Mutating a minibinder against a DUF3052 protein

The target is a DUF3052 domain-containing protein from Bacillaceae.

Target sequence: MHPLLKKMNYKNQSSVYVIKAPKEFETQMKEIADETTLLKDLNTDEKIGFVIVFCYEKADVEPHAQKIMPRLEEEALVWFAYPKKSSKRYKSDISRDTGWEPLGHTGFEPVRQVAIDEDWSALRFKNVDDIKTLTRNKKMTLSEKGKARKS

Starting binder sequence: QPLRSPEAREIYRILRRRFPGYPDDLLREAARNAAEAGELEELREAERGADYREMFRIFRLALGPDYELEEQ

The predicted pose of the binder on its target:
Amino acid sequence: MHPLLKKMNYKNQSSVYVIKAPKEFETQMKEIADETTLLKDLNTDEKIGFVIVFCYEKADVEPHAQKIMPRLEEEALVWFAYPKKSSKRYKSDISRDTGWEPLGHTGFEPVRQVAIDEDWSALRFKNVDDIKTLTRNKKMTLSEKGKARKS
Amino acid sequence: QPLRSPEAREIYRILRRRFPGYPDDLLREAARNAAEAGELEELREAERGADYREMFRIFRLALGPDYELEEQ
């Protein structure tokens, strides 16, 4: 299995969606495409079992979330990639904690962070209703941050 | 297995100070992942400010939802 797919918890979904990947990521995409069907856009109506969306700025998040979230399969793996603060190639207003409100408003919370490469990190998001009863981790959610913003 | 980056070694020391009750292999894995994700300065700031919830959040996100982690 490709090391990145293993890191991102790939479970043999029939298609891997990789959206808006930077040009320097093309070598990795070719390697992944040798192992599974890789799709670079969201122009079909097919359900999504595994997706990586590369976001370069906050404005990228909501449009992609709106296209992706209604099409998710049960237990779909949803990754949003963003530039690291340490990246010399990309400057972004997104960070681990900043820019994700559009996802929080729809009930999705970050559950895992990984490095893709030296320029990119990714967060895995899950619907709060699908997070198993490991109730011990409910203290700091986007849902709670969203409620706190009303004050 | 030894941590090869200076960033990972420093994160490991911070995590071990704050979460000494966790298995060493788990702390090392979290440190490696957090270092790769560029979380060193955020973790330092959280420690300096005694922001233990933020330290735990960085730790938890580095390992993912398959680990049952509880704030200690």

All structures and binding effects described here are computed, and none has been tested by experiment.

1. With p.Glu39Thr and p.Leu61Phe, the binder ranks far lower than the starting design. Originally, its Glu39 forms a salt bridge with target Arg96 and a hydrogen bond with Gln113. Its Leu61, in helix 4, lies against target Arg96, Pro110, Val111 and Arg112 and shares a backbone hydrogen bond with Gln113. The mutant has no reliable pose, so neither change can be singled out.

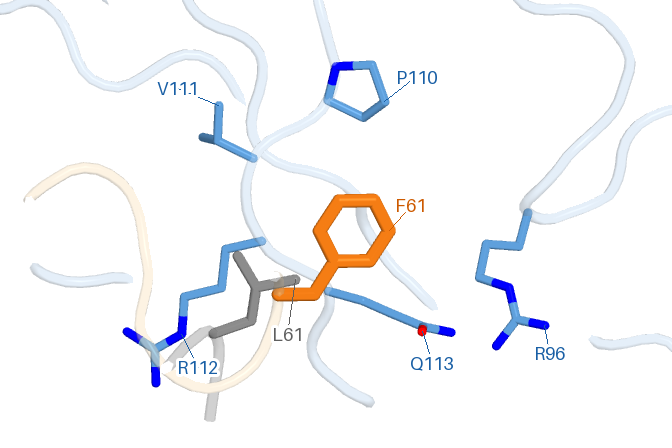
p.Leu61Phe beside target Arg96 and Pro110 to Gln113, with the old side chain gray, the new one orange and target residues blue. Dashes in these pictures mark polar contacts in a single prediction; the description keeps to bonds found in a majority of the models.

2. Combining p.Arg53Val, p.Glu54Gln and p.Leu61Lys greatly weakens the modelled interaction, leaving the placement uncertain. Binder Arg53 has no steady contact to lose, but glutamine cannot keep Glu54's salt bridge to target Arg96, and lysine at 61 would bring positive charge toward target arginines.

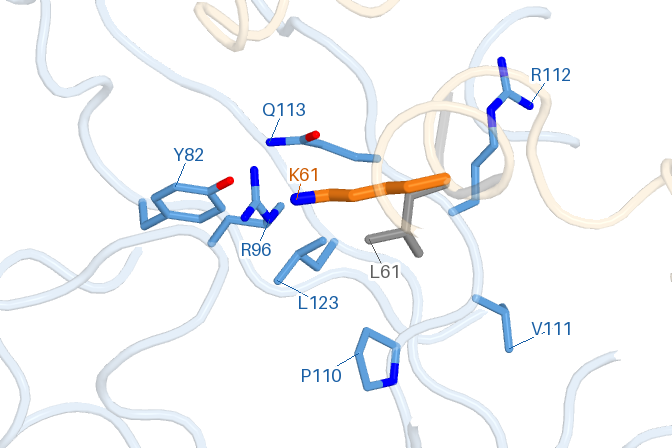
p.Leu61Lys overlaid on the earlier pose, near target Arg96, Pro110 to Gln113 and Leu123.

3. The pair p.Leu61Pro and p.Glu70Arg also ranks far lower, without a dependable pose. Binder Glu70 makes no lasting contact, so the likelier cause is proline, which disrupts helices and could displace the backbone that bonds to target Gln113.

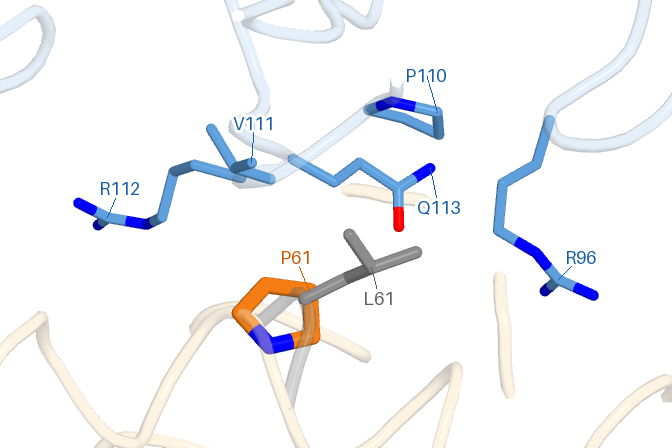
p.Leu61Pro overlaid on the earlier pose, with target Arg96 and Pro110 to Gln113.

4. Introducing p.Glu42Asp and p.Glu54Lys makes the modelled interaction much stronger, and this becomes the working design. In binder helix 3, Asp42 keeps the salt bridge to target Lys85 and adds one to Arg96. Binder position 54 gives up its own bridge to Arg96 and escapes the like charge of target Asp97, although the lysine now sits near positive Arg96. The shorter acid may suit this basic site better, but the two effects cannot be separated.

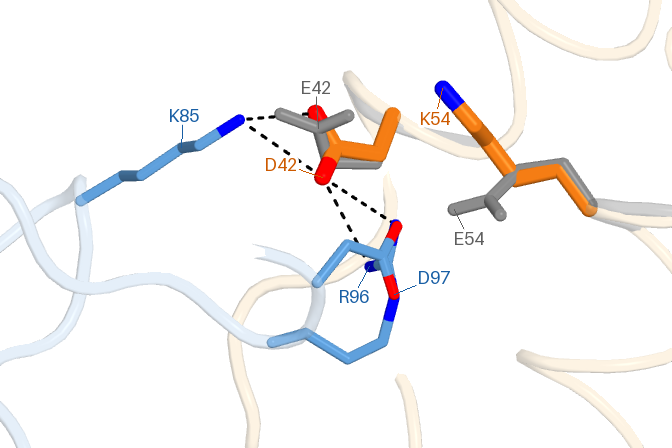
p.Glu42Asp and p.Glu54Lys with target Lys85, Arg96 and Asp97, the old binder overlaid on the new pose.

5. A design carrying p.Leu61Phe, p.Pro65Glu and p.Asp66Glu ranks far below the working design. Binder Phe61 additionally reaches target Leu123, Glu65 leaves Val111 for Leu134 and a salt bridge with Lys126, and position 66 stays marginal. However, the binder moves and its Glu39 stops packing against target Gln113, a loss that may outweigh the new contacts.

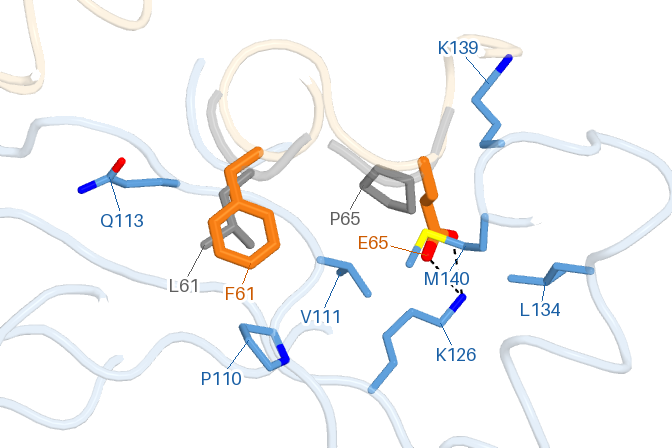
p.Leu61Phe and p.Pro65Glu with target Pro110, Val111, Gln113, Lys126 and Leu134.

6. After p.Tyr52Arg and p.Glu68Lys, the ranking is essentially unchanged, and neither is kept. Binder position 52 has no steady partner either way, while loop position 68 loses contact with target Thr135 as the pose shifts. That contact appears dispensable.

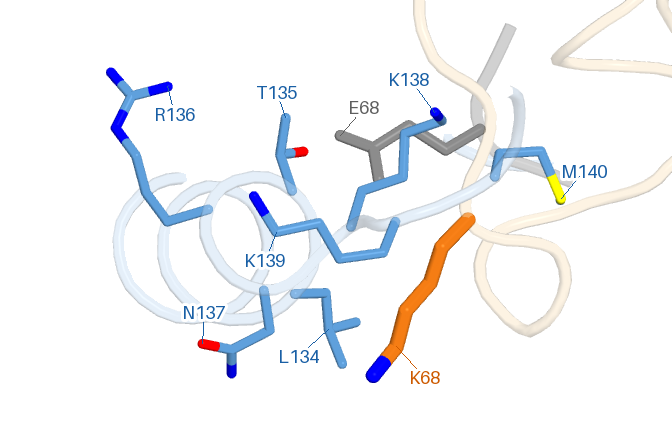
p.Glu68Lys beside the target segment from Leu134 to Met140.

7. The modelled interaction becomes much weaker with p.Ala37Met, p.Lys54Phe and p.Leu61Phe, and no pose is trustworthy. Binder Ala37, in helix 2, normally rests against target Gln113. Enlarging both it and Leu61 may crowd that target strand.

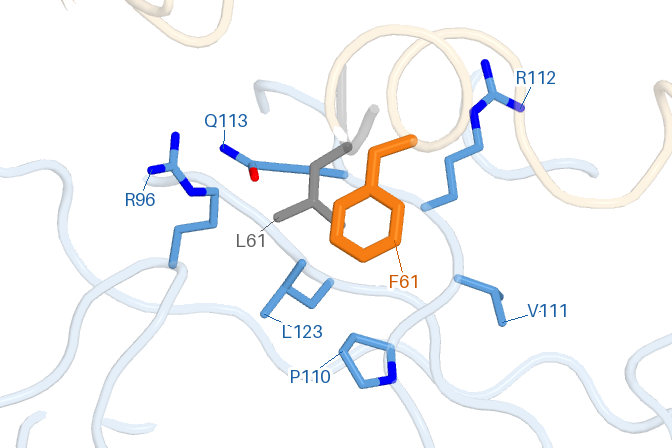
p.Leu61Phe with target Arg96, Pro110 to Gln113 and Leu123.

8. Reversing charges with p.Arg57Glu and p.Arg60Glu lowers the ranking. Binder position 57 no longer repels target Arg96, but its salt bridge to Asp97 becomes an encounter between acids. Position 60 still only grazes the target. In the shifted pose, binder Lys54 pairs with target Asp97, apparently without making up the loss.

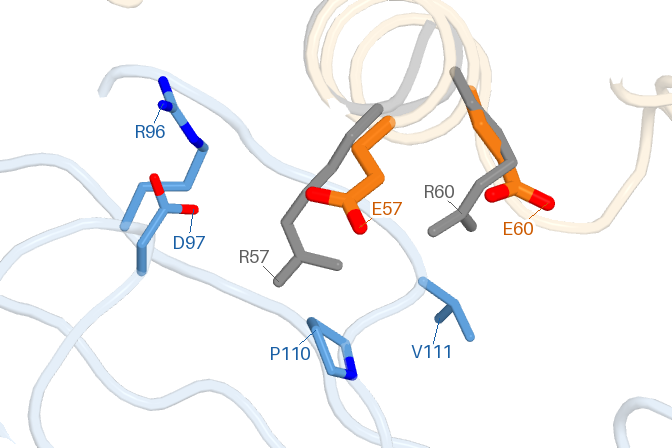
p.Arg57Glu and p.Arg60Glu with target Arg96, Asp97, Pro110 and Val111.

9. Together, p.Leu61Phe, p.Tyr67Glu and p.Glu68Asp rank far lower. Binder Phe61 adds packing against target Gln113 and Leu123. Binder Glu67 trades target Ala148 for a salt bridge to Lys126, while Asp68 leaves Thr135 to bond with Asn9 and Arg124. As in design 5, the pose moves and binder Glu39 loses its packing against target Gln113, suggesting that extra loop contacts cannot offset a disturbed center.

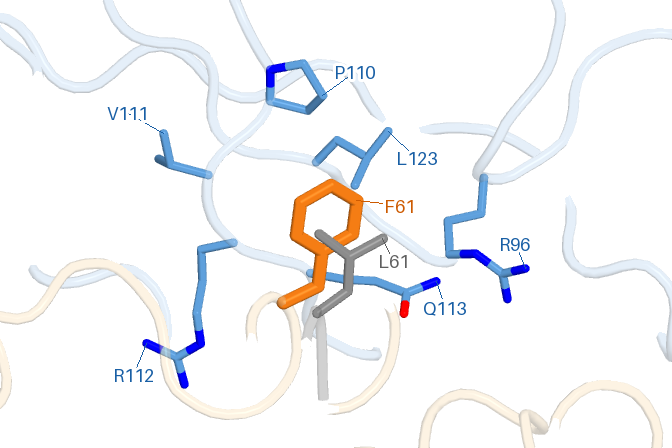
p.Leu61Phe among target Arg96, Pro110 to Gln113 and Leu123.

10. Making p.Glu39Met, p.Arg60Lys and p.Tyr67Ile sharply weakens the modelled interaction and leaves the pose unresolved. Binder Arg60 barely meets the target, and Tyr67 rests on target Ala148. The likelier loss is Glu39, since methionine offers similar length without the carboxylate that engages target Arg96 and Gln113.

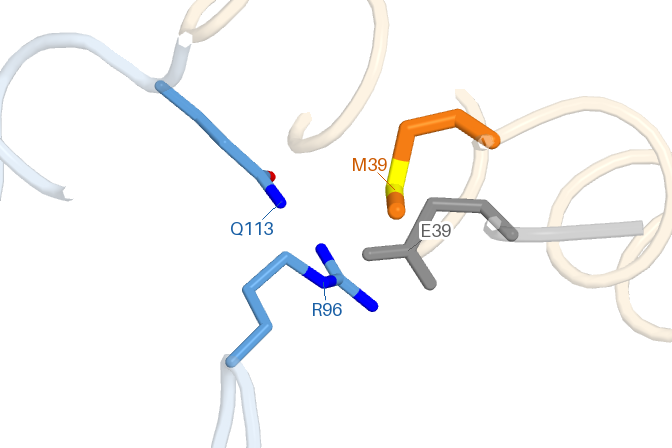
p.Glu39Met with target Arg96 and Gln113.

11. The design with p.Lys54Asp, p.Leu63Glu and p.Gly64Leu ranks far lower and cannot be placed reliably. Binder Leu63 and Gly64 only brush the target around Arg112, so their contacts explain little. Glycine may be needed for the turn out of helix 4, and aspartate at 54 could repel target Asp97.

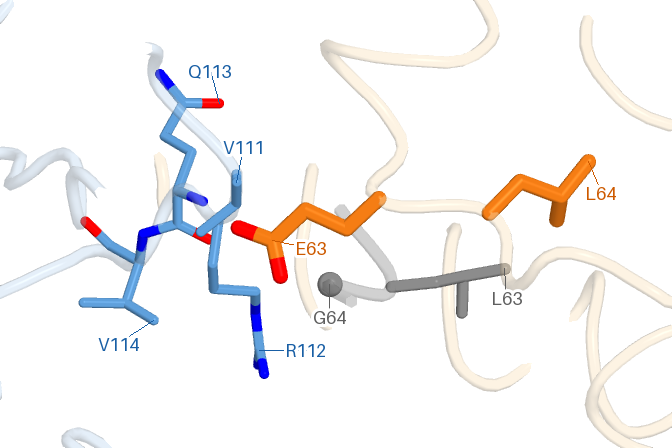
p.Leu63Glu and p.Gly64Leu overlaid on the earlier pose, beside target Val111 to Val114.

12. A much weaker modelled interaction follows p.Asn33Tyr, p.Glu39Gln and p.Gly64Trp, again with no credible pose. Glutamine preserves the shape of binder Glu39 but cannot form its salt bridge to target Arg96. Bulky rings also replace small residues that skim target Arg112, so charge loss and crowding are both plausible.

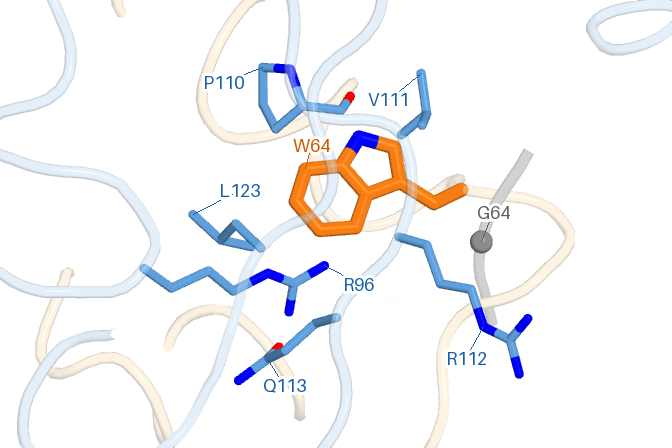
p.Gly64Trp with target Arg96, Pro110 to Gln113 and Leu123.

13. With p.Gly21Glu, p.Ala37Met and p.Asp66Glu, the design ranks lower. Binder Met37 extends beyond target Gln113 to Val114 and Ala115, Glu21 grazes Ala148, and position 66 loses its faint contact with Lys138. The binder shifts and its Glu39 no longer packs against target Gln113, perhaps because methionine needs more room than alanine.

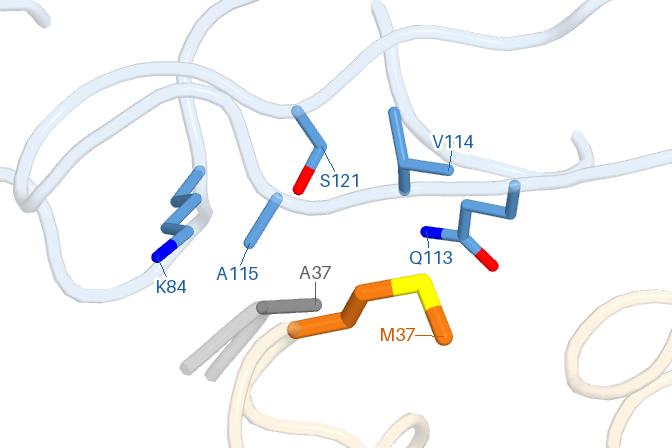
p.Ala37Met with target Lys84, Gln113 to Ala115 and Ser121.

14. The mutations p.Leu61Ile and p.Glu70Arg give a far lower ranking. In a shifted pose, binder Ile61 retains the backbone bond to target Gln113 and packs against it, but loses Pro110. Binder Arg70 gains a hydrogen bond to the backbone of target Arg149. Isoleucine branches closer to the backbone than leucine, so this site may demand shape as well as hydrophobicity.

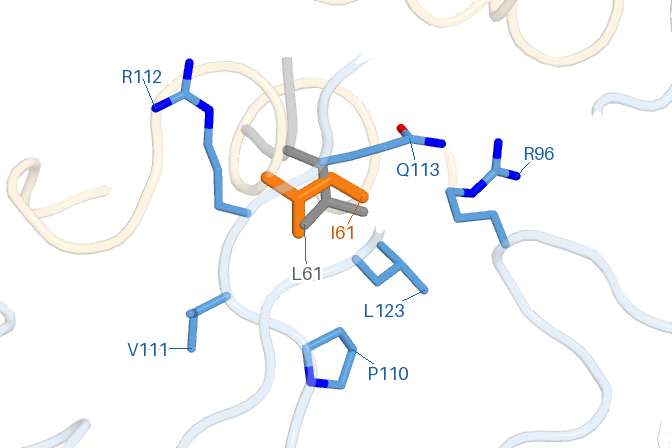
p.Leu61Ile with target Arg96, Pro110 to Gln113 and Leu123.

15. Applying p.Tyr52Arg, p.Arg53Glu and p.Glu68Lys strengthens the modelled interaction, giving the new working design. The pose shifts, binder position 68 releases target Thr135, and none of the new residues contacts the target steadily. Comparison with design 6 points to p.Arg53Glu, at least alongside the other two. Contacts do not explain the gain, though an acid here might stabilize helix 4 or complement the basic target surface from a distance.

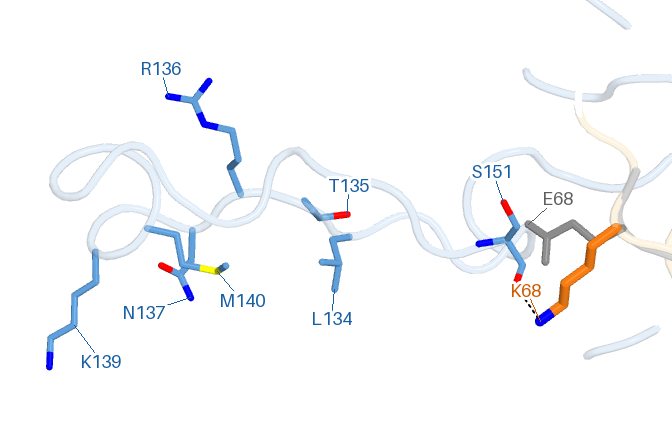
p.Glu68Lys near target Leu134 to Asn137, Lys139 and Met140.

16. Against this working design, p.Glu39Ile with p.Asp42Glu ranks far lower and yields no convincing pose. Both binder acids normally pair with target Arg96. Isoleucine removes one charge, and glutamate at 42 bridged only to target Lys85 in the starting design, so both links to Arg96 may be lost.

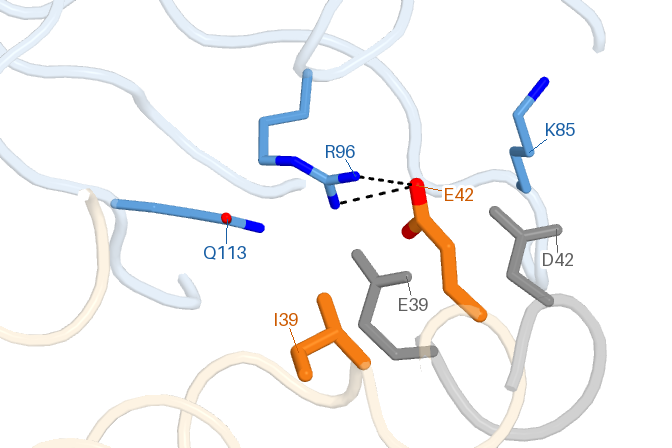
p.Glu39Ile and p.Asp42Glu with target Lys85, Arg96 and Gln113.

17. The modelled interaction weakens greatly with p.Ala37Met, p.Lys54Met and p.Leu61Phe, and the placement is doubtful. Binder Ala37 had packed against target Gln113 and made a backbone hydrogen bond to Ser121. The echo of design 7, despite a different residue at 54, is consistent with crowding at 37 and 61.

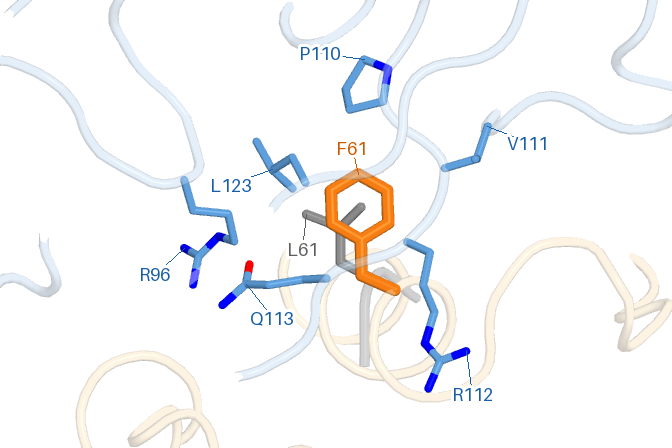
p.Leu61Phe near target Arg96, Pro110 to Gln113 and Leu123.

18. The combination p.Glu36Asp, p.Lys54Leu and p.Pro65Asp ranks about level and is not adopted. Binder Asp36 preserves the salt bridge to target Lys7, the backbone hydrogen bond to Lys84 and the packing against Ala115. Binder Leu54 removes the like charge near target Arg96 but scarcely touches it, while Asp65 keeps Val111 and adds a bridge to Lys126. The pose shifts and binder Leu61 reaches target Leu123, without net benefit.

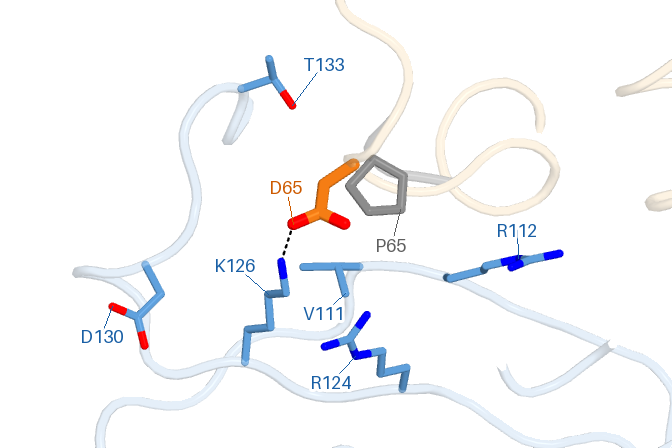
p.Pro65Asp with target Val111, Arg112, Arg124 and Lys126.

19. With p.Glu39Lys, p.Arg60Tyr and p.Glu70Lys, the design ranks far lower and has no reliable pose. Binder positions 60 and 70 had little or no target contact, so the probable cause is lysine at 39, which would turn attraction to target Arg96 into repulsion.

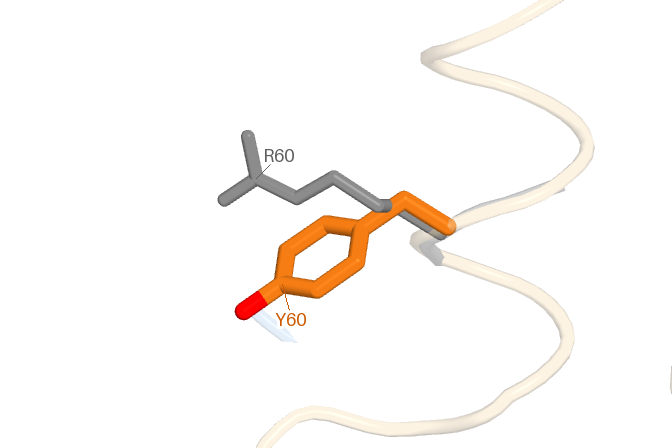
p.Arg60Tyr overlaid on the earlier pose, with no target residue close enough to draw.

Design 15 is the best overall. It carries p.Glu42Asp, p.Tyr52Arg, p.Arg53Glu, p.Glu54Lys and p.Glu68Lys, ranks far above the start and has a confidently predicted interface.

Final binder sequence: QPLRSPEAREIYRILRRRFPGYPDDLLREAARNAAEAGELEDLREAERGADREKMFRIFRLALGPDYKLEEQ

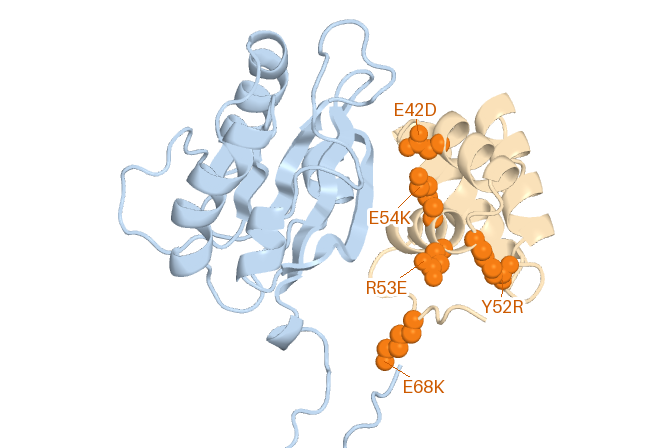
The final complex, with the target pale blue, the binder pale orange and side chains that differ from the start as orange spheres.

The predictions favor a binder that surrounds target Arg96 and fits closely against the strand from Pro110 to Gln113. On the binder, this means glutamate at 39 for target Arg96 and Gln113, aspartate at 42 for Lys85 and Arg96, and leucine at 61 against the strand, supported by Ile58 and Pro65. They also favor a small residue at 37, an acid at 36 for target Lys7, and arginine at 57 for target Asp97. Lysine at 54 does not appear essential, and glutamate at 53 seems to help indirectly.

The changes to avoid are replacing binder Glu39 or Leu61 and adding bulk at 37 or 64. Every such design ranks lower, although each also carries other mutations. Extra salt bridges from the binder's C-terminal loop bring no predicted gain in the combinations tried, so preserving the central fit comes first.